The target was a bacterial CoA-binding protein.

Target sequence: MMPDNELTDILRSARTIAIVGLSDDPNRPSYAVARFLQQKGYQILPVNPKLPGPVLGVQPYASLRDIVEHVDIVDVFRRAEFIPEIVEDAIVIQTNTVWMQLSVVHEEAALQARRAGINVIMDRCIAIEHRRLSRYAEMDLVS

Starting binder: NIAEIVEEILEYLIENKRFEEYFDLLSRFFKKIQAADLDDEDGGSSELSAVATKFMDLATKADKKLKKQ

Here is the predicted structure of the unmutated complex.
Amino acid sequence: MMPDNELTDILRSARTIAIVGLSDDPNRPSYAVARFLQQKGYQILPVNPKLPGPVLGVQPYASLRDIVEHVDIVDVFRRAEFIPEIVEDAIVIQTNTVWMQLSVVHEEAALQARRAGINVIMDRCIAIEHRRLSRYAEMDLVS
Amino acid sequence: NIAEIVEEILEYLIENKRFEEYFDLLSRFFKKIQAADLDDEDGGSSELSAVATKFMDLATKADKKLKKQ
């Protein structure tokens, strides 16, 4: 389990977050989380080949591999069966962290990412953790 | 309904400065919403998924209130 000081460092140092499986439906969890992160000042990059147009004012990517800027966090809203290919893509683009959302767990792919030097968080909501860590006042002013 | 009851409990917990319980309940409830959403990946959200934005907005409002303490 990753200690709070490491989580804080990851969230405080990050600037660009790619959200894999981001929906354009405002009522879905991925949209709610993306909106929160954007409001906190993160650059959000939508990754979903099914998106027909911009989400939260940002043109989507079909794949992580299409992103040319550095990605600090790959935030994942996909079923476990898709995690191995997402982790492969995360390794190729050399992201710093793969963050698997609530109910998203894949231990084998997580091990693969960690062996490549990538931080892995599983089964946690990045927005809830951001709120929790900011409530204790050490992170809020950066984001 | 259950969503309204959870909202009332979350408000009670934040108002009474029971922060660990607040974030634990928030995570547990949002996990149920996320699990249902993953099962319906292609389309219509469940009733639980439809409240995700509302809960995040409510949590943000509650957090701002407590920063003034």

All structures and binding effects here are model predictions, and experiments might show something different.

The first mutant was F19Y+T53P+T60D. Binder F19 lay against target R135, while T53 and T60 hydrogen-bonded to the target's P26 backbone and R131, respectively. The mutant ranked higher and became the baseline. Y19 stayed on R135, P53 rested against target N27, and D60 formed a salt bridge with R131. That charge pair plausibly helped, though no swap was tested alone.

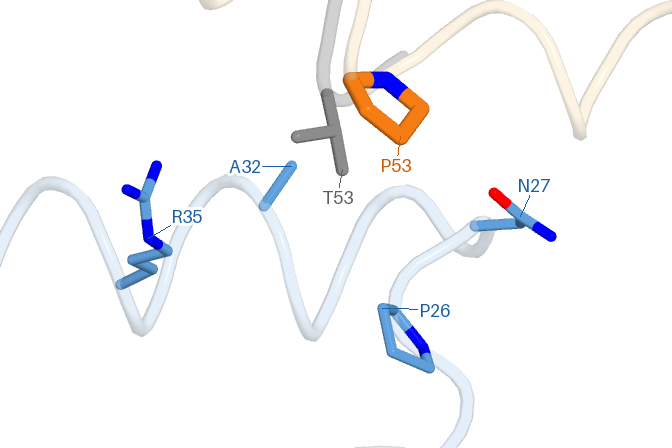
T53P near target P26, N27, A32 and R35, with the old side chain gray, the new one orange and target residues blue. These views use one predicted model apiece and draw its polar contacts as dashes; a bond that most other predictions lack is treated as absent in the text.

In F23Y+P53M, the original phenylalanine touched target R131, R132 and R135, and the proline touched target N27. Predicted binding was weaker, and the baseline stood. Y23 kept the arginines, while M53 reached target P26, Y31, A32 and R35. Binder D63 no longer nestled against R131, and K67 lost its salt bridge to target D140, so the longer methionine may have displaced the binder's third helix.

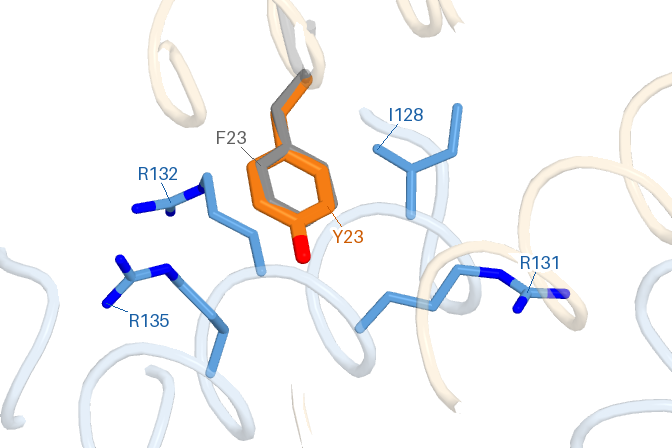
F23Y beside target I128, R131, R132 and R135.

Y19F+K31E+A59M changed residues touching target R135 (Y19) and R131 (A59), along with K31, which met target L102 and S103 and paired with D123. This mutant came out far behind in the prediction. F19 and M59 remained against their arginines, but E31 now put a negative charge beside D123. Turning attraction into repulsion was the likeliest cause, although the other swaps could have contributed.

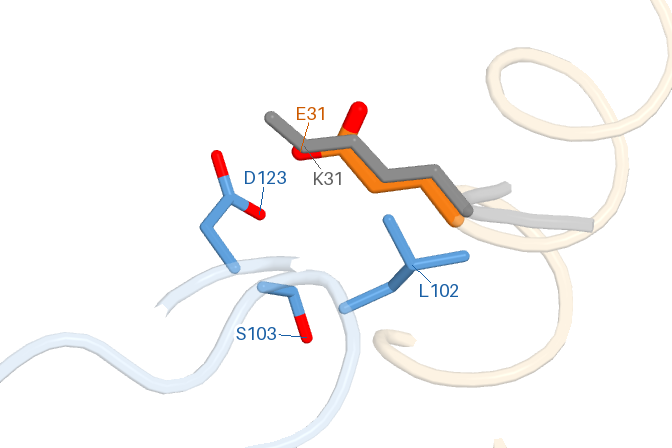
K31E beside target L102, S103 and D123.

Next came A50Q+A52I, where A50 grazed target N27 and A52 sat against target P29. The ranking was essentially unchanged, and neither swap was kept. Q50 remained peripheral and I52 added target R28, but binder F30 lost contact with target P29, L102 and C125. Gains and losses may have cancelled.

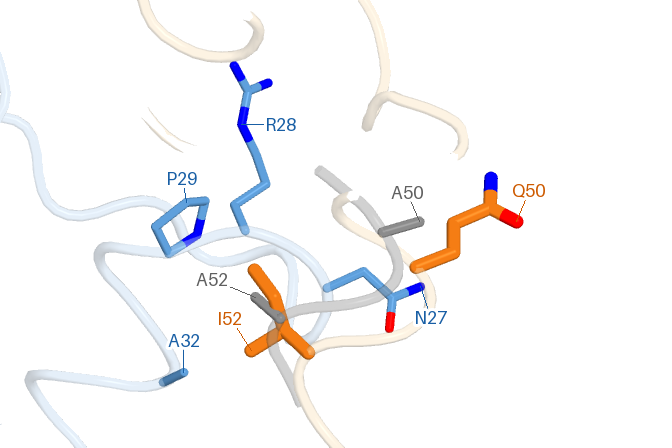
A52I and A50Q near target N27, R28, P29 and A32.

S45A removed a loop hydroxyl that hydrogen-bonded to target D25. The mutant was predicted to bind better and became the baseline. A45 only skimmed the target, but binder I33 now met target P29, and the G43 backbone hydrogen-bonded to target R28. Releasing the serine's bond may have let the loop settle more favorably.

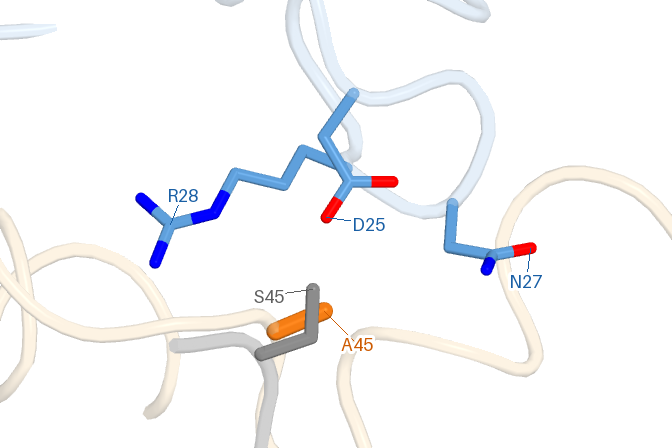
S45A near target D25, N27 and R28.

F23Y was then tried alone, on the ring lying against target R131, R132 and R135. Predicted binding stayed about level, so F23 was retained. Tyrosine touched the same residues, its hydroxyl apparently adding little. This pointed to P53M as the liability in the earlier pair, although the baseline had since changed.

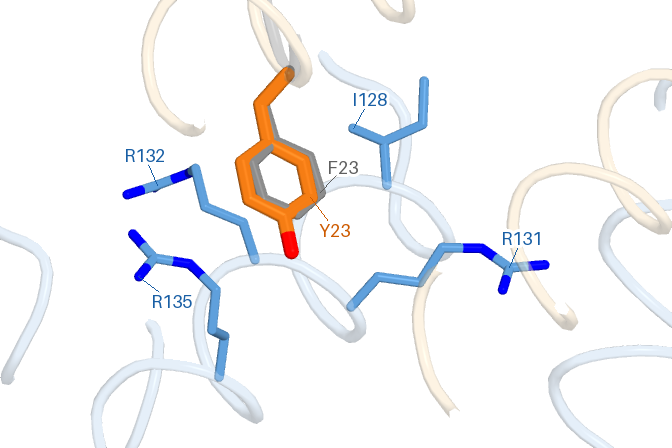
F23Y among target I128, R131, R132 and R135.

F30L+L66K replaced a ring touching target P29, L102 and I128 and a leucine touching target R135. By the model, this mutant was far less likely to bind. L30 reached only I128, and binder I33 lost P29. K66 kept R135 and hydrogen-bonded to its backbone. Leucine probably underfilled the hydrophobic patch, though a lysine beside an arginine may also have cost something.

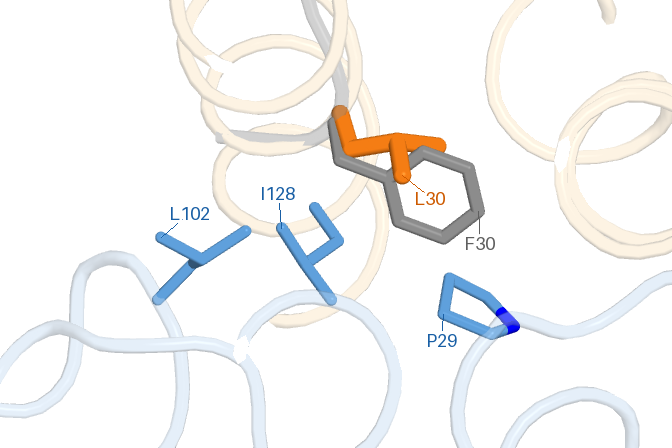
F30L facing target P29, L102 and I128.

In S27T+L66I, the serine lay at the fringe of target L102 and I128, and the leucine leaned on target R135. The pair came out ahead in the prediction and was carried forward. T27 and I66 had the same partners as their predecessors, so the contacts did not explain the gain.

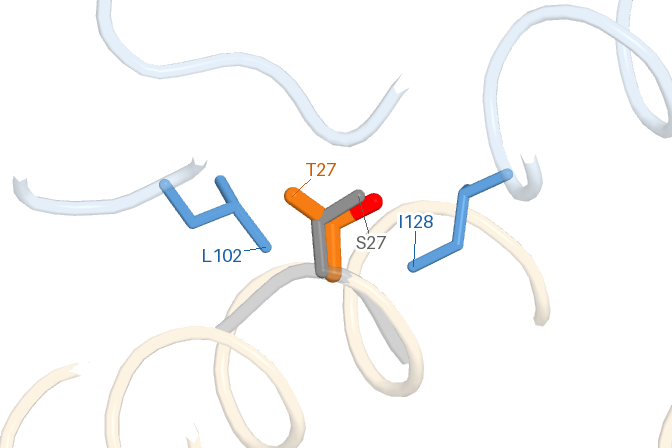
S27T near target L102 and I128.

E4D+Y12E+F23Y altered two first-helix residues without lasting target contact, plus the ring against target R131, R132 and R135. It ranked about level with the baseline and was set aside. D4 and E12 stayed off the interface, and Y23 kept the arginines. The bridge from binder K67 to target D140 disappeared at no evident cost.

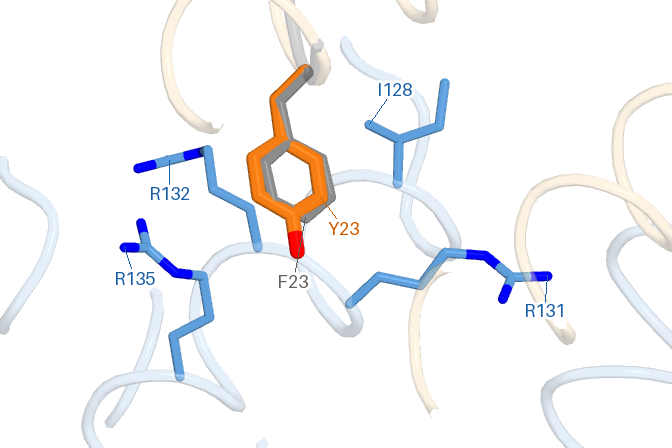
F23Y with target I128, R131, R132 and R135.

K68A trimmed a lysine that had no regular partner on the target. The prediction hardly moved, and K68 stayed. Alanine found no partner either. Neighboring K67 again lost target D140, suggesting that this bridge mattered little.

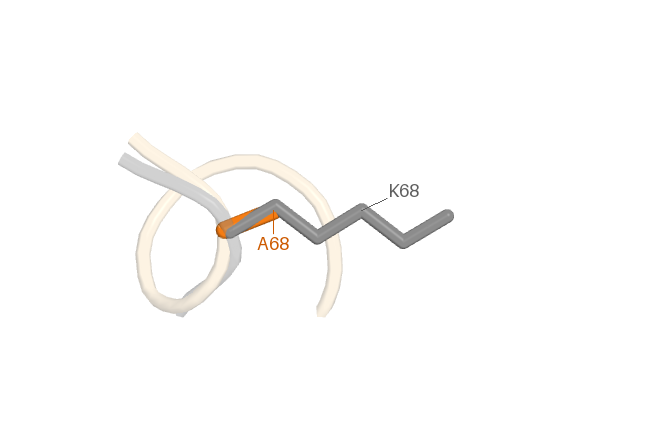
K68A, with no target residue near enough to draw.

Before E41I+S49H, loop residue E41 formed salt bridges with target R78 and R79, and its backbone bonded to target R28. S49 brushed target N27 and P29. The mutant was predicted to bind worse. H49 settled against N27, but I41 held no stable contact, and binder D40 and D42 lost their links to target R28 and K50. Removing an acid from this basic patch probably loosened the loop.

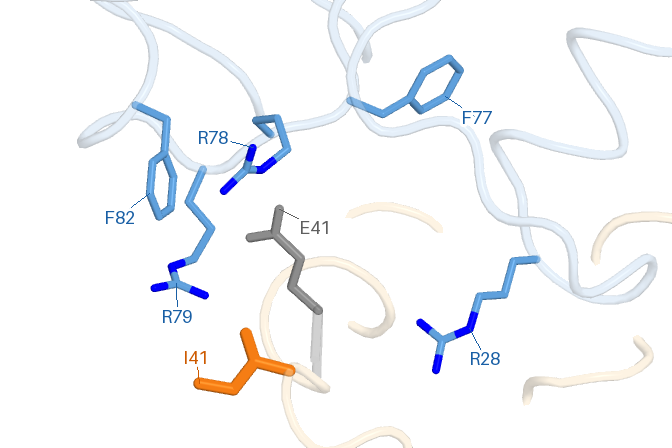
E41I near target R28, F77, R78, R79 and F82.

E20D shortened an acid in marginal contact with target R135. Predicted binding was much the same, and the swap was not kept. D20 made a salt bridge to R135 while binder Y19 lost that arginine, perhaps an even trade.

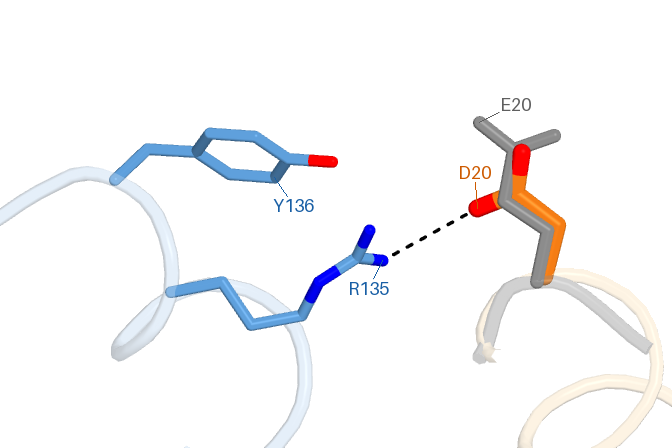
E20D beside target R135 and Y136.

F23Y+D40N involved the ring on target R131, R132 and R135 and a loop aspartate whose backbone bonded to target R28. The mutant came out roughly even in the prediction, leaving the baseline in place. Both new residues preserved those contacts, consistent with a backbone bond that did not need the charge at position 40.

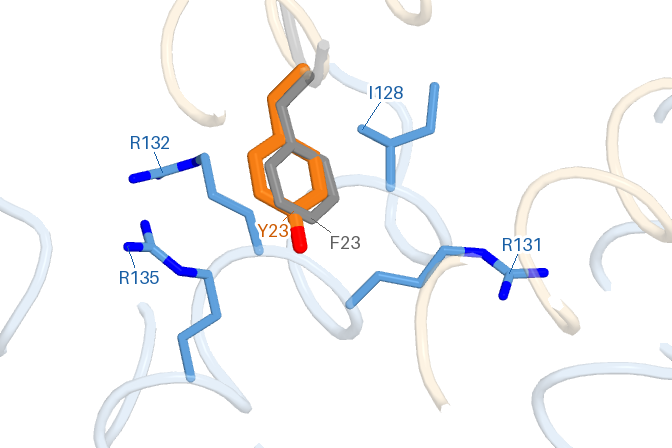
F23Y next to target I128, R131, R132 and R135.

In E20D+D39A, E20 lightly touched target R135, and D39 had no persistent target contact. The ranking showed no real change, and neither swap was adopted. D20 again paired with R135, while A39 stayed clear of the target. An added salt bridge, possibly too exposed to water, again brought no net benefit.

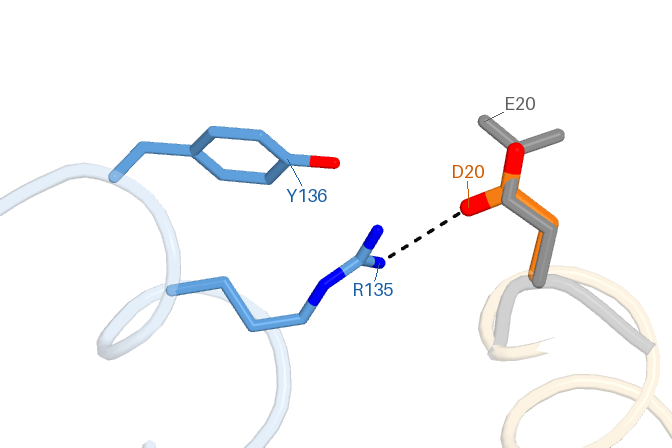
E20D near target R135 and Y136.

L26M+A35V+D60Y replaced a leucine on target I128, an alanine skimming target S103 and the aspartate paired with target R131. Predicted binding was much weaker. M26 and V35 kept similar contacts, but Y60 only grazed R131, and binder L38 lost target R79 and S103. The missing salt bridge was a likely cause, possibly compounded by the disturbance at L38.

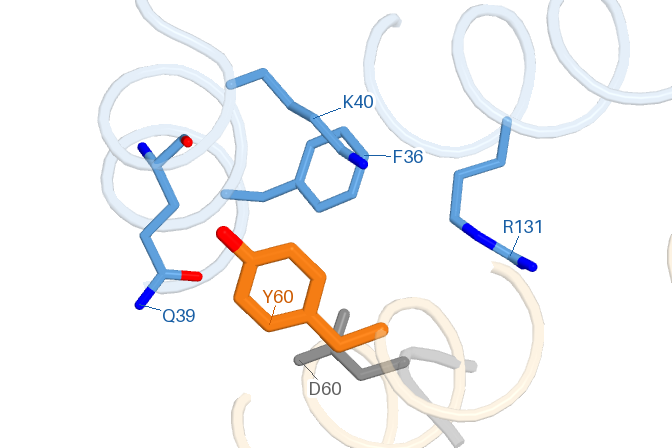
D60Y near target F36, Q39, K40 and R131.

F23L+L38Q+I66V changed the ring on target R131, R132 and R135, the leucine on target R78, R79 and S103, and the isoleucine on R135. It ranked far lower. V66 kept R135, but L23 retained only R132, Q38 made just glancing contacts, and binder Q34 lost target F77. Losing both a broad ring and a nonpolar contact probably weakened the second helix's fit, though their shares could not be separated.

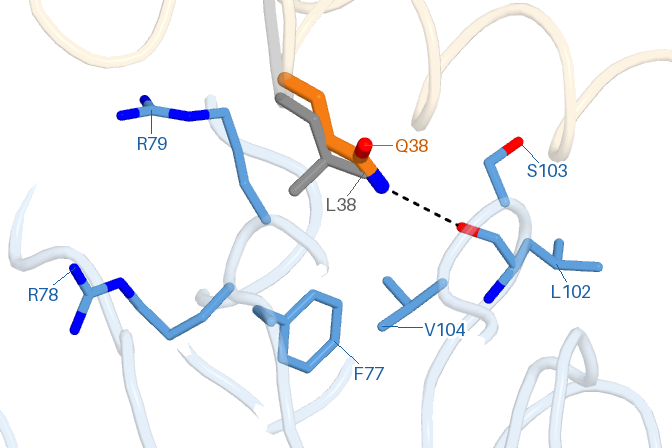
L38Q among target F77, R78, R79, L102, S103 and V104.

In T27F+D60W+I66W, T27 bordered target L102 and I128, D60 paired with target R131, and I66 touched target R135. The mutant was predicted to bind far worse. F27 rested on L102, but both tryptophans made only faint contact, and binder F23 lost R135. Giving up the D60 salt bridge again coincided with a large drop, although the added bulk may also have fitted poorly.

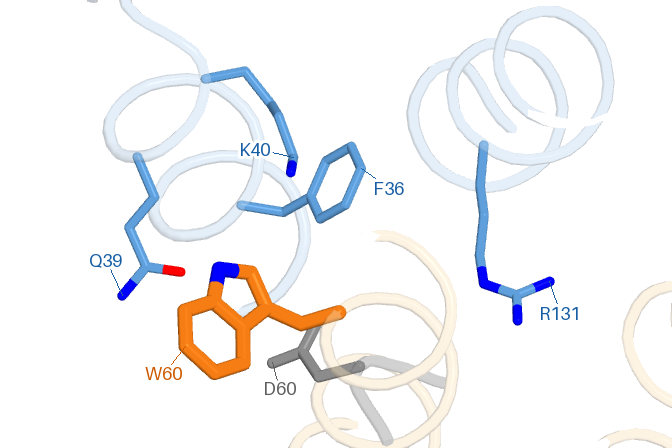
D60W near target F36, Q39, K40 and R131.

A45L enlarged a loop residue that skimmed target D25, N27 and R28. It ranked about the same, and A45 was retained. L45 lay against N27 and R28, but the backbone of binder E41 lost its bond to R28, possibly offsetting the gain.

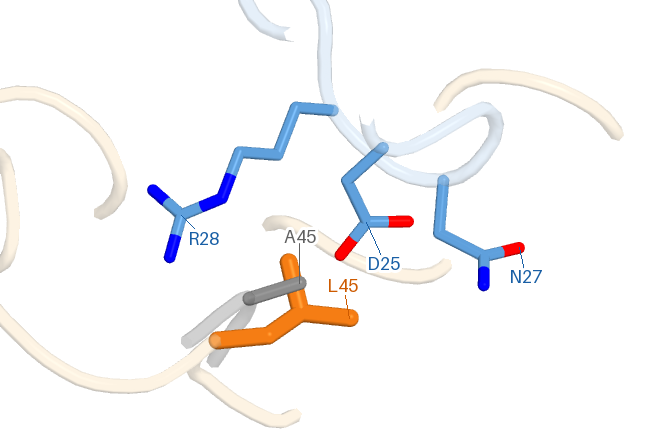
A45L beside target D25, N27 and R28.

The best design carried F19Y+S27T+S45A+T53P+T60D+L66I. It ranked far higher than the start, and its interface was predicted with confidence.

Final binder: NIAEIVEEILEYLIENKRYEEYFDLLTRFFKKIQAADLDDEDGGASELSAVAPKFMDLADKADKKIKKQ

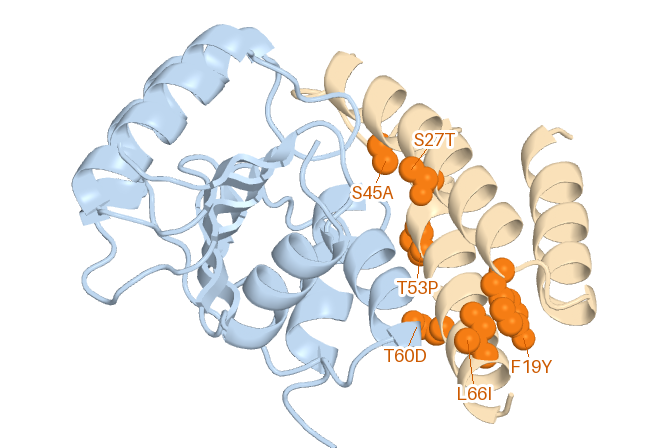
The final complex, with the target pale blue, the binder pale orange and side chains that differ from the start as orange spheres.

Overall, the predictions favored a nonpolar face on the binder's second helix: aromatic F30 on target P29, L102, C125 and I128, L26 on I128, and L38 against target R78, R79 and S103. At binder position 23, either phenylalanine or tyrosine spanned target R131, R132 and R135. Around this face they favored complementary charges, with binder K31 opposite target D123, E41 opposite R78 and R79, and D60 opposite R131. Binder D37, D42 and D63 also paired with basic target residues but were never varied.

The model preferred alanine to serine at binder position 45 and tolerated leucine there. Y19, T27, P53, D60 and I66 were favored only as parts of combinations. Extra salt bridges to target R135 and swaps away from the interface offered little. The changes to avoid, all inferred from mutants with several swaps, were shrinking the rings at 23 and 30, making 38 polar, reversing the charge at 31, placing methionine at 53, and replacing the acids at 41 and 60 with nonpolar or aromatic side chains.